# Shaping a minibinder against a ketosteroid isomerase family protein

The target, a ketosteroid isomerase family protein from Shewanella: MKNYGFFSILLSILFMNSYSVIADESDTDKLRQLCVDYYTAALNNDLDEVIKFYRMDKAKYPEKQWESGKKSIQKQLDKLTAKVVKYGRPELKVGDVDHNTRDKSGEKRGLINTHTVNIDLDFSQINRNSFCNFGYREASKEWVIYNAP

The starting design, a minibinder of 93 residues: MTKEEKIKKIEELIKEIEEIEKPEDALDGAVQSIISILSKEKNEELKQLRNDIYDAVIDFRESEISDEKIKLALIKIALTKILKEIIELLKKL

Modelled complex:
Amino acid sequence: MKNYGFFSILLSILFMNSYSVIADESDTDKLRQLCVDYYTAALNNDLDEVIKFYRMDKAKYPEKQWESGKKSIQKQLDKLTAKVVKYGRPELKVGDVDHNTRDKSGEKRGLINTHTVNIDLDFSQINRNSFCNFGYREASKEWVIYNAP
Amino acid sequence: MTKEEKIKKIEELIKEIEEIEKPEDALDGAVQSIISILSKEKNEELKQLRNDIYDAVIDFRESEISDEKIKLALIKIALTKILKEIIELLKKL
């Protein structure tokens, strides 16, 4: 049974009334929604919105690397939205969330608790199997996409 | 897709990668093919190898090597090695 409203765990009880909002009963539901939001932005070819999911600290990158990364993501968005032109907008079918016991890619980026959200982009004539790789950034207390094809 | 079909597609992909002359478009296609083949795999080693593909592509994109021919050769070697490891693992499963 789902309680998205005001259900909260004991630590929050001092600040909540008796019908407390459930702050996402598990990280898996939150990650599913973030992956749907990511691909929704990607299918709109919205580079500015897509980049936000990567939570990149621009100050950590030389300007040249930052611009190169944006160009690479833009190319991916262009290829994805070319499929939208050809086949129509797909249905997003989000699936299982797998907790990764170890992921060198996430570790190299300083991310912990990595997960993979499986998501299919179901176009009218083709189905594209995809995913979002998330890791948690302790310093900013936020989930970060580090791979999403 | 059966295990055998996945192996066959990956073998074809290795051949395509070896023949790449212009990296950017062909590499994106290759990466997307691997994602499609392995997207629902639950095996931890396969998931790690899939992520190693992403690492290799990220390293290629962030590389400061100015010689594009060398850069291309390095990504071909990296991807081919990982793909061969994926094939060997699939044969064991």

The site mixes charged and nonpolar surface. The target offers positive charge at Lys79 and Lys108, negative charge at Asp96 and Asp98, a polar loop around Asn100 and Thr101, and a nonpolar patch formed by Phe131 and Pro149. The starting binder meets these with helix 2, helix 3 and the loop between them.

All structures and effects on binding are computed estimates, and none has been tested by experiment. Each design mutates the binder and is compared with the running best, which at first is the starting design.

## 1. Ile35Pro and Arg50Gly

Following Ile35Pro and Arg50Gly, the binder is predicted to bind more weakly. Both original side chains rest against the target's Phe131, with Ile35 also reaching its Pro149, whereas the variant has no reliable placement. Proline and glycine both tend to destabilize helices, so either could be responsible. Neither is kept.

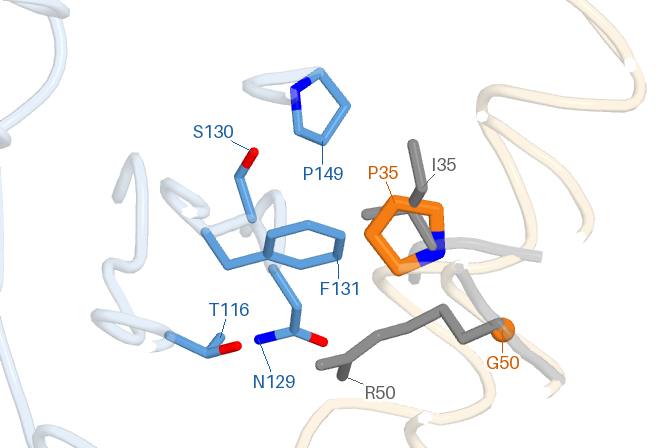
Ile35Pro and Arg50Gly are laid onto the earlier pose, with old side chains gray, new ones orange, and target residues, including Phe131 and Pro149, blue. The close-ups each come from a single predicted structure, whose polar contacts are dashed; the description keeps to bonds found in a majority of the models.

## 2. Asp28Ser

In the Asp28Ser variant, predicted recognition of the target is poorer. The aspartate, on helix 2, lies against the target's Lys79 and forms a salt bridge with it. With serine the binding geometry becomes uncertain, plausibly because a short, neutral side chain cannot replace that attraction. The aspartate stays.

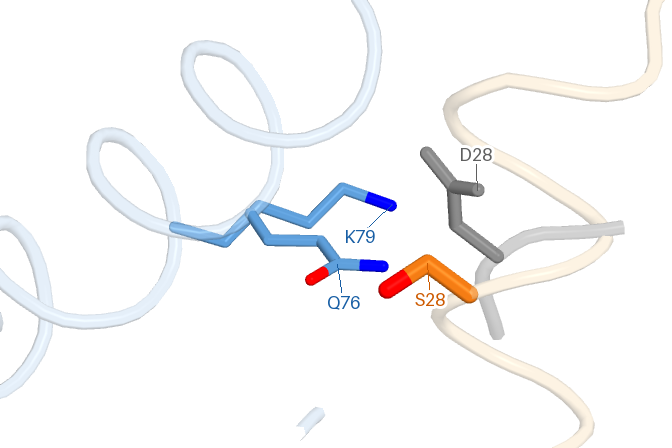
Asp28Ser is shown with target Gln76 and Lys79.

## 3. Arg61Lys and Glu64Asp

Should Arg61Lys and Glu64Asp be adopted, the target is expected to be held more weakly. The binder's Arg61, on helix 3, hydrogen-bonds to target Ser72, while its loop residue Glu64 only grazes target Gln65. The variant cannot be placed with confidence and is dropped. Both charges are preserved, which suggests that side-chain length or shape matters.

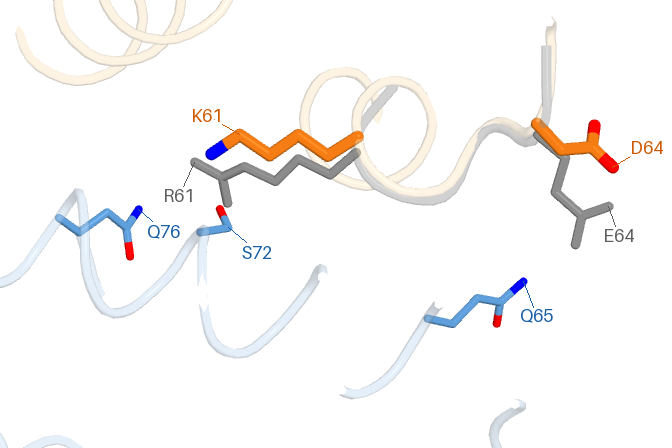
Arg61Lys and Glu64Asp are overlaid on the earlier pose beside target Gln65, Ser72 and Gln76.

## 4. Asp25Asn and Arg50Gln

After Asp25Asn and Arg50Gln, modelled binding is weaker. In the running best, binder Asp25 forms a salt bridge with target Lys79, and binder Arg50 leans on target Phe131. Both become neutral amides, and no clear binding mode remains to show which change matters. The pair is set aside.

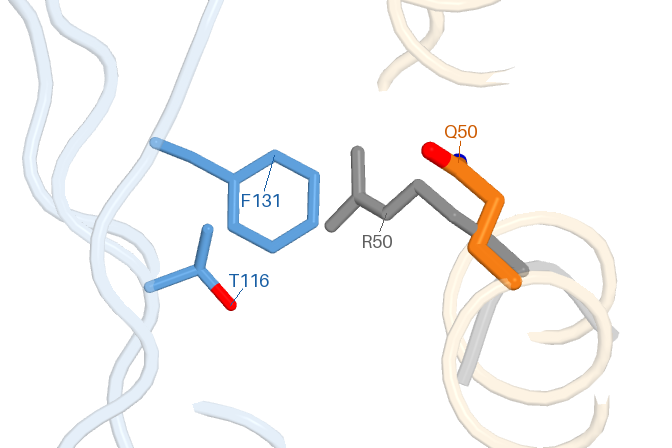
Arg50Gln is laid onto the earlier pose near target Thr116 and Phe131.

## 5. Glu44Lys and Arg50Lys

With Glu44Lys and Arg50Lys, computed recognition is poorer. The glutamate, early in helix 3, hydrogen-bonds to target Thr101, and lysine cannot act as an acceptor in its place. At binder position 50, lysine lacks the flat guanidinium group that may suit target Phe131. These are only possible reasons, since the variant's position is unresolved. Both mutations are discarded.

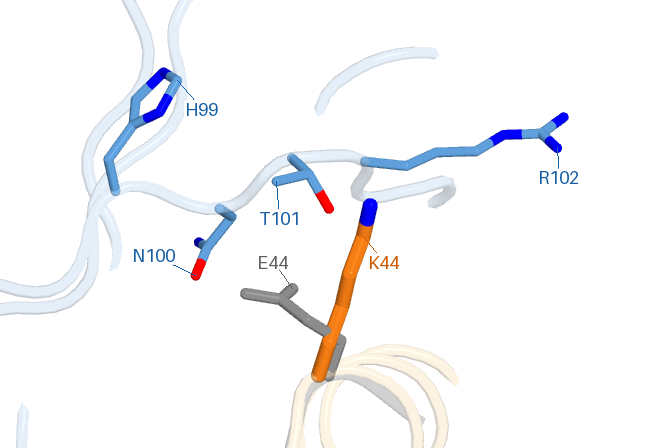
Glu44Lys is superimposed on the earlier pose by target Asn100, Thr101 and Arg102.

## 6. Gln48Arg

If Gln48Arg is adopted, the predicted hold on the target loosens. The glutamine, on helix 3, touches target Lys104 and hydrogen-bonds to its backbone. Arginine yields no dependable arrangement, perhaps because it brings bulk and positive charge toward the target's Arg102 and Lys104. The glutamine is retained.

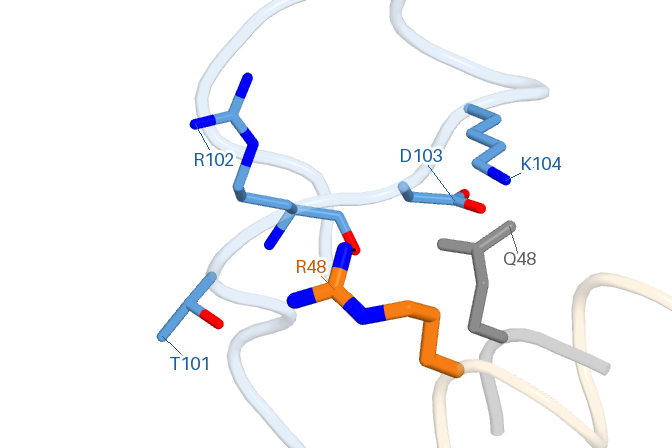
Gln48Arg appears with target Thr101, Arg102, Asp103 and Lys104.

## 7. Asp28Lys and Lys42Arg

Following Asp28Lys and Lys42Arg, the binder is expected to bind more weakly. Originally, binder Asp28 pairs with target Lys79, and the binder's loop residue Lys42 pairs with target Asp96 and Asp98. The variant has no settled orientation and is not kept. Charge reversal opposite the target lysine is a likely cause, consistent with Asp28Ser, although the two mutations are not separated.

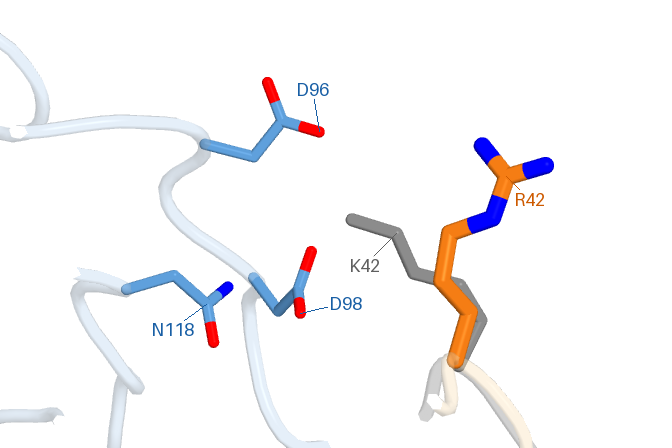
Lys42Arg is laid onto the earlier pose near target Asp96, Asp98 and Asn118.

## 8. Asp55Gln and Glu62Asn

In the variant carrying Asp55Gln and Glu62Asn, predicted recognition is poorer. Binder Asp55 hydrogen-bonds to target Ser105 and forms a salt bridge with target Lys108, while binder Glu62 merely brushes target Gln65 and Arg109. Removing two negative charges from helix 3 may weaken attraction to this basic stretch, but the new contacts cannot be established. The running best is unchanged.

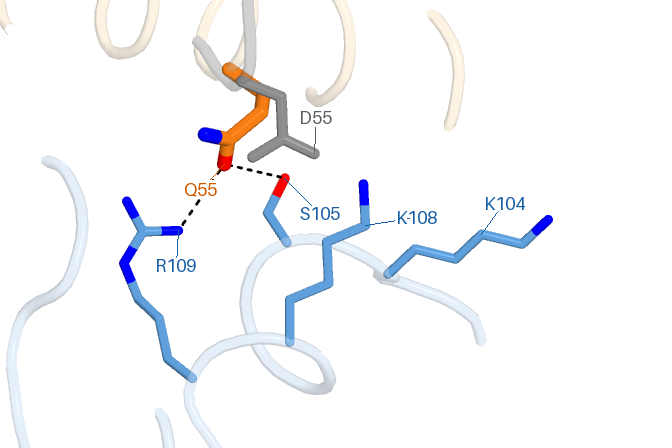
Asp55Gln is shown with target Ser105, Lys108 and Arg109.

## 9. Lys42Arg and Glu44Trp

Should Lys42Arg and Glu44Trp be adopted, the target is predicted to be held less tightly. The lysine pairs with target Asp96 and Asp98, and the glutamate hydrogen-bonds to target Thr101. No trustworthy complex emerges for the variant, so it is dropped. Bulky tryptophan may suit the polar target loop poorly, though the arginine could also contribute.

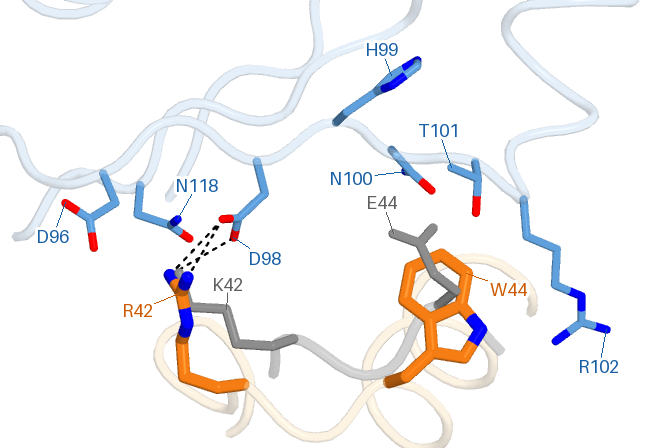
Lys42Arg and Glu44Trp are drawn with target Asp96, Asp98 and Thr101.

## 10. Lys47Ser

After Lys47Ser, computed binding is weaker. The lysine extends from helix 3 to hydrogen-bond with target Asn100, whereas the serine variant finds no well-defined position. Serine probably lacks the reach or charge that this spot needs. The lysine stays.

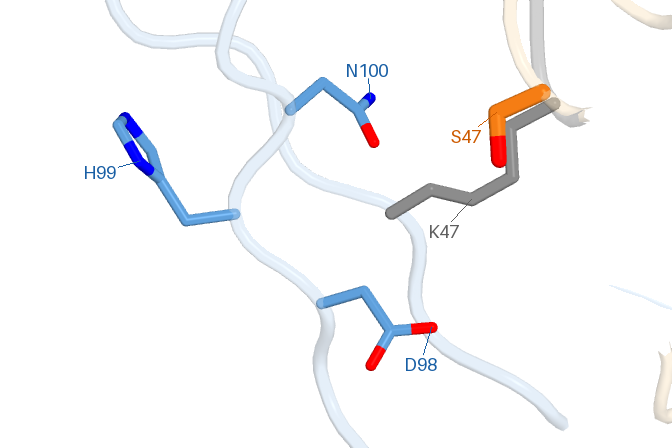
Lys47Ser is overlaid on the earlier pose beside target Asp98, His99 and Asn100.

## 11. Arg50Leu and Glu62Gly

With Arg50Leu and Glu62Gly, modelled recognition is poorer. The arginine contacts target Phe131, and the glutamate lies at the fringe of the interface. Leucine might seem a good partner for an aromatic ring, yet the variant's placement is doubtful. Losing the arginine or putting glycine in helix 3 could each be costly, and neither change is kept.

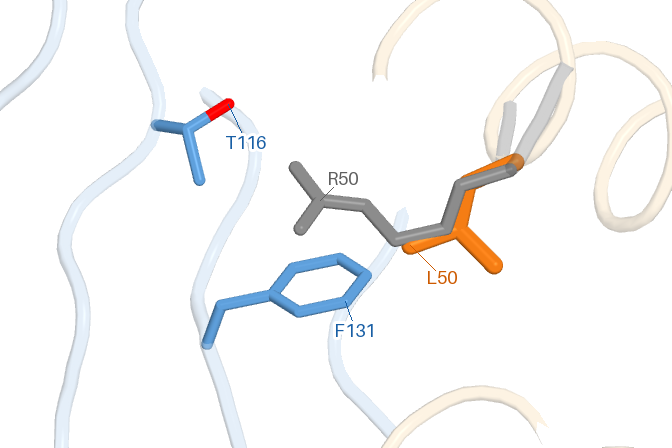
Arg50Leu is superimposed on the earlier pose near target Thr116 and Phe131.

## 12. Val31Gln

Should Val31Gln be adopted, the target is predicted to be held far more tightly. The valine, on helix 2, makes no lasting target contact. Glutamine lies against the target's Phe131 and Pro149 and hydrogen-bonds to its Asn147. The longer side chain apparently spans a gap, offering both packing surface and a polar tip.

The binder also shifts. Its Lys47 gains packing and a salt bridge with target Asp98, and its Gln48 gains a hydrogen bond to target Thr101. In exchange, target Lys79 loses its salt bridge with binder Asp25 and its packing with binder Asp28, and binder Gln32 stops resting on target Arg128. This design becomes the running best.

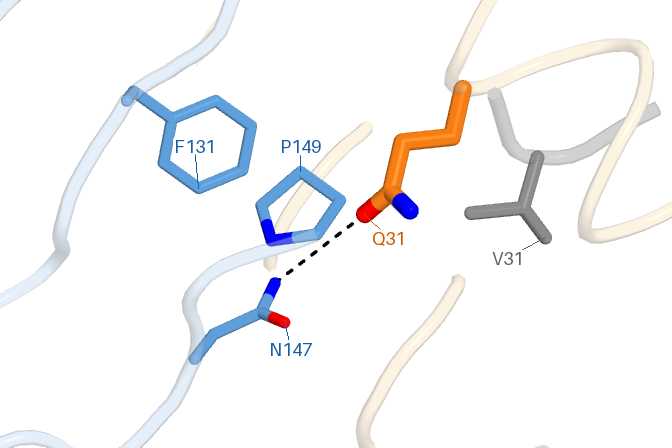
Val31Gln is shown with target Phe131, Asn147 and Pro149.

## 13. Lys47Gly and Arg50Ala

Following Lys47Gly and Arg50Ala, the binder is predicted to bind far more weakly. In the shifted pose, both original residues form salt bridges with target Asp98. Their replacements give no credible bound arrangement, probably because that aspartate loses both partners, although glycine may also loosen helix 3. Both basic residues are retained.

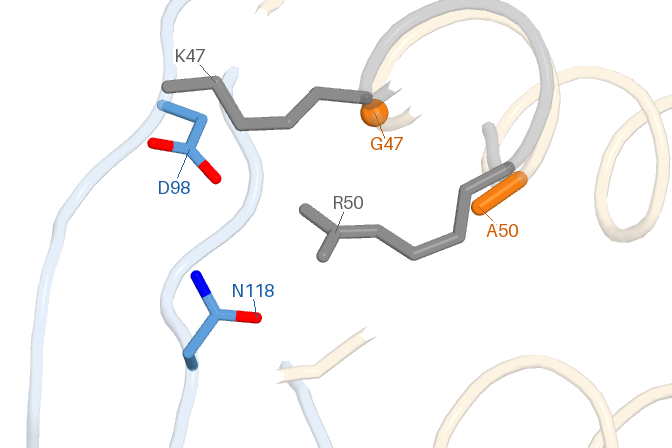
Lys47Gly and Arg50Ala are laid onto the earlier pose by target Asp98 and Asn118.

## 14. Gly29Ile

In the Gly29Ile variant, computed recognition is poorer. Neither residue at this helix 2 position makes steady contact with the target, so direct contacts do not explain the result. Elsewhere, binder Lys47 and Ile58 lose packing against target Asp98 and Tyr146, respectively, and binder Asp55 comes close to the like-charged target Asp103. The added bulk may disturb how the binder's helices sit together. The glycine stays.

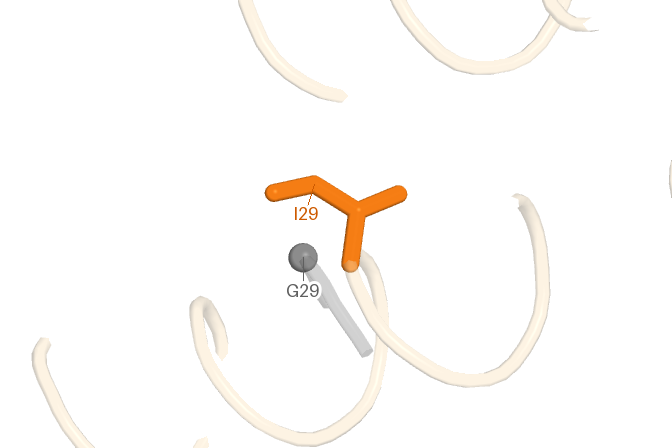
Gly29Ile is shown with no target residue near enough to be drawn.

## 15. Ile35Ala and Leu89Glu

If Ile35Ala and Leu89Glu are adopted, the expected hold on the target tightens. The isoleucine touches target Asn129 and Phe131, while alanine keeps only the latter contact. The neighboring binder Ser36 now rests against target Asn129 and hydrogen-bonds to it, perhaps because the smaller side chain lets it approach. Binder position 89, on helix 4, has no steady target contact before or after, but an indirect contribution remains possible. Both mutations enter the running best.

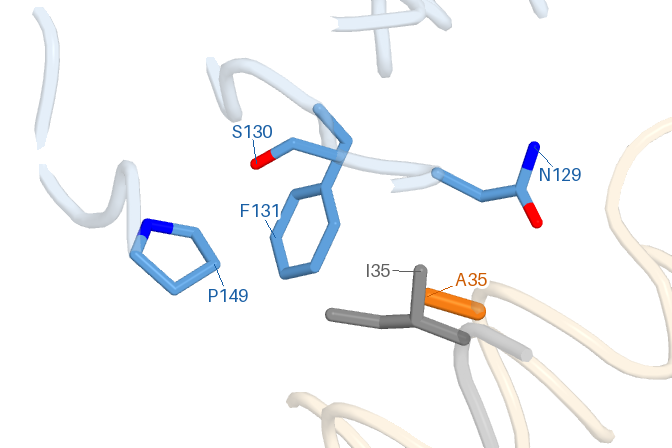
Ile35Ala appears with target Asn129, Phe131 and Pro149.

## 16. Ser36Lys and Arg61Glu

After Ser36Lys and Arg61Glu, modelled binding is far weaker. The lysine still touches target Asn129 but lacks the serine's hydrogen bond. The glutamate forms a salt bridge with target Lys79, where the arginine only skimmed target Gln76 and Asn147. However, the binder shifts: its Asp28 loses the bridge to target Lys79, and its Gln31 loses the hydrogen bond to target Asn147. The new contacts apparently do not repay those lost, and the pair is discarded.

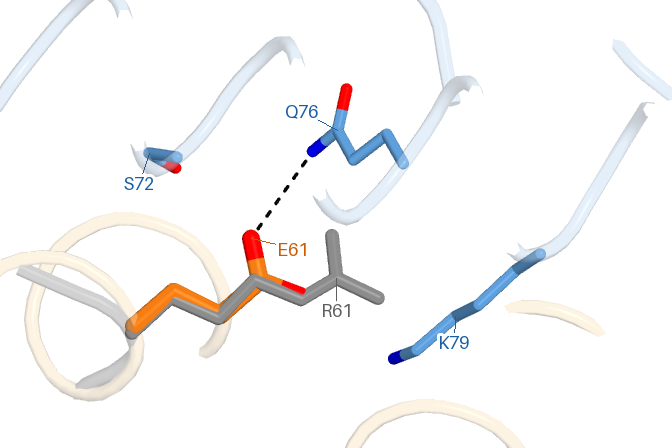
Arg61Glu is shown near target Ser72, Gln76 and Lys79, with the old binder laid onto the new pose.

## 17. Ala35Asn

In the Ala35Asn variant, predicted recognition is far poorer. Asparagine touches target Pro149 in addition to the target Phe131 that alanine contacts, but the pose moves. Binder Gln31 loses its packing on target Phe131 and its hydrogen bond to target Asn147, and binder Ser36 loses its hydrogen bond to target Asn129. A larger, polar residue on this nonpolar patch seems to displace useful neighbors. The alanine is retained.

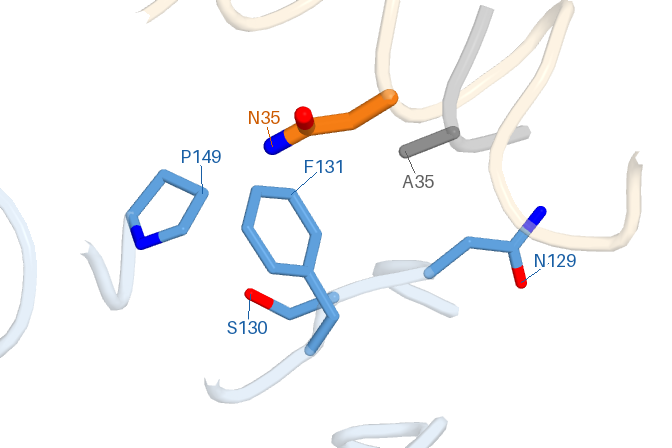
Ala35Asn is drawn with target Asn129, Phe131 and Pro149.

## 18. Asp55Gly and Ile58Leu

Should Asp55Gly and Ile58Leu be adopted, the target is expected to be held far more tightly. In the running best, binder Asp55 hydrogen-bonds to target Ser105 but sits near the negative target Asp103. Glycine removes that like-charge pairing and bonds to the same serine through its backbone. One turn along helix 3, leucine keeps the isoleucine's contacts with target Tyr146 and Asn147 and trades target Ser105 for target Arg109.

Elsewhere, binder Asn51 gains a hydrogen bond to target Asp103, and binder Glu24 gains a salt bridge with target Lys79. Binder Ala35 switches from target Phe131 to target Asn129, and binder Gln31 loses its hydrogen bond to target Asn147. Relief of repulsion and altered packing may both help, and neither mutation can be credited alone. Both are carried forward.

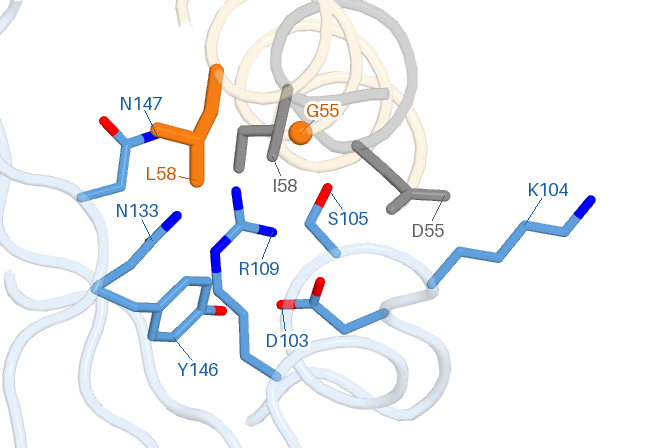
Asp55Gly and Ile58Leu are shown with target Asp103, Ser105, Arg109, Tyr146 and Asn147.

## The resulting binder

The best overall is design 18, which carries Val31Gln, Ile35Ala, Asp55Gly, Ile58Leu and Leu89Glu. It is predicted to bind far better than the starting design, and its interface is modelled with confidence.

Its sequence: MTKEEKIKKIEELIKEIEEIEKPEDALDGAQQSIASILSKEKNEELKQLRNDIYGAVLDFRESEISDEKIKLALIKIALTKILKEIIEELKKL

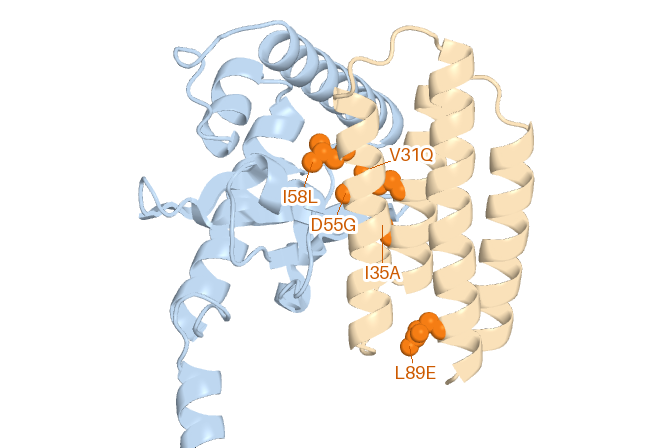
The whole final complex has the target in pale blue and the binder in pale orange, with side chains that differ from the start as orange spheres.

## What this target wants from a binder

On binder helix 2, the predictions favor glutamine at position 31, reaching the target's Phe131 and Pro149. That packing persists in the final design, while the glutamine's hydrogen bond appears dispensable. They also favor a small alanine at 35 and a hydrogen-bonding serine at 36, both beside target Asn129. Acidic residues at binder positions 24 and 28 pair with target Lys79.

On helix 3, the favored pattern complements the target's charges. Binder Lys47 and Arg50 meet target Asp98, supported by the binder's loop residue Lys42 at target Asp96. Binder Glu45 and Asp52 face target Arg102, while binder Asp59 and Glu62 engage the target's basic Lys108 and Arg109 patch. The amides of binder Gln48 and Asn51 hydrogen-bond to the target's polar loop. Glycine at binder position 55 and leucine at 58 are favored as a pair, leaving no like charge at 55 beside target Asp103 and keeping nonpolar contact with target Tyr146.

The predictions argue against bulk at binder position 29, asparagine at 35, arginine at 48, and removing the charge at 28 or 47. Every design that replaces binder Arg50 also fares worse, though always with a second mutation present. An added contact is best judged by what happens to the whole modelled interface, since it can come at the expense of contacts already in place.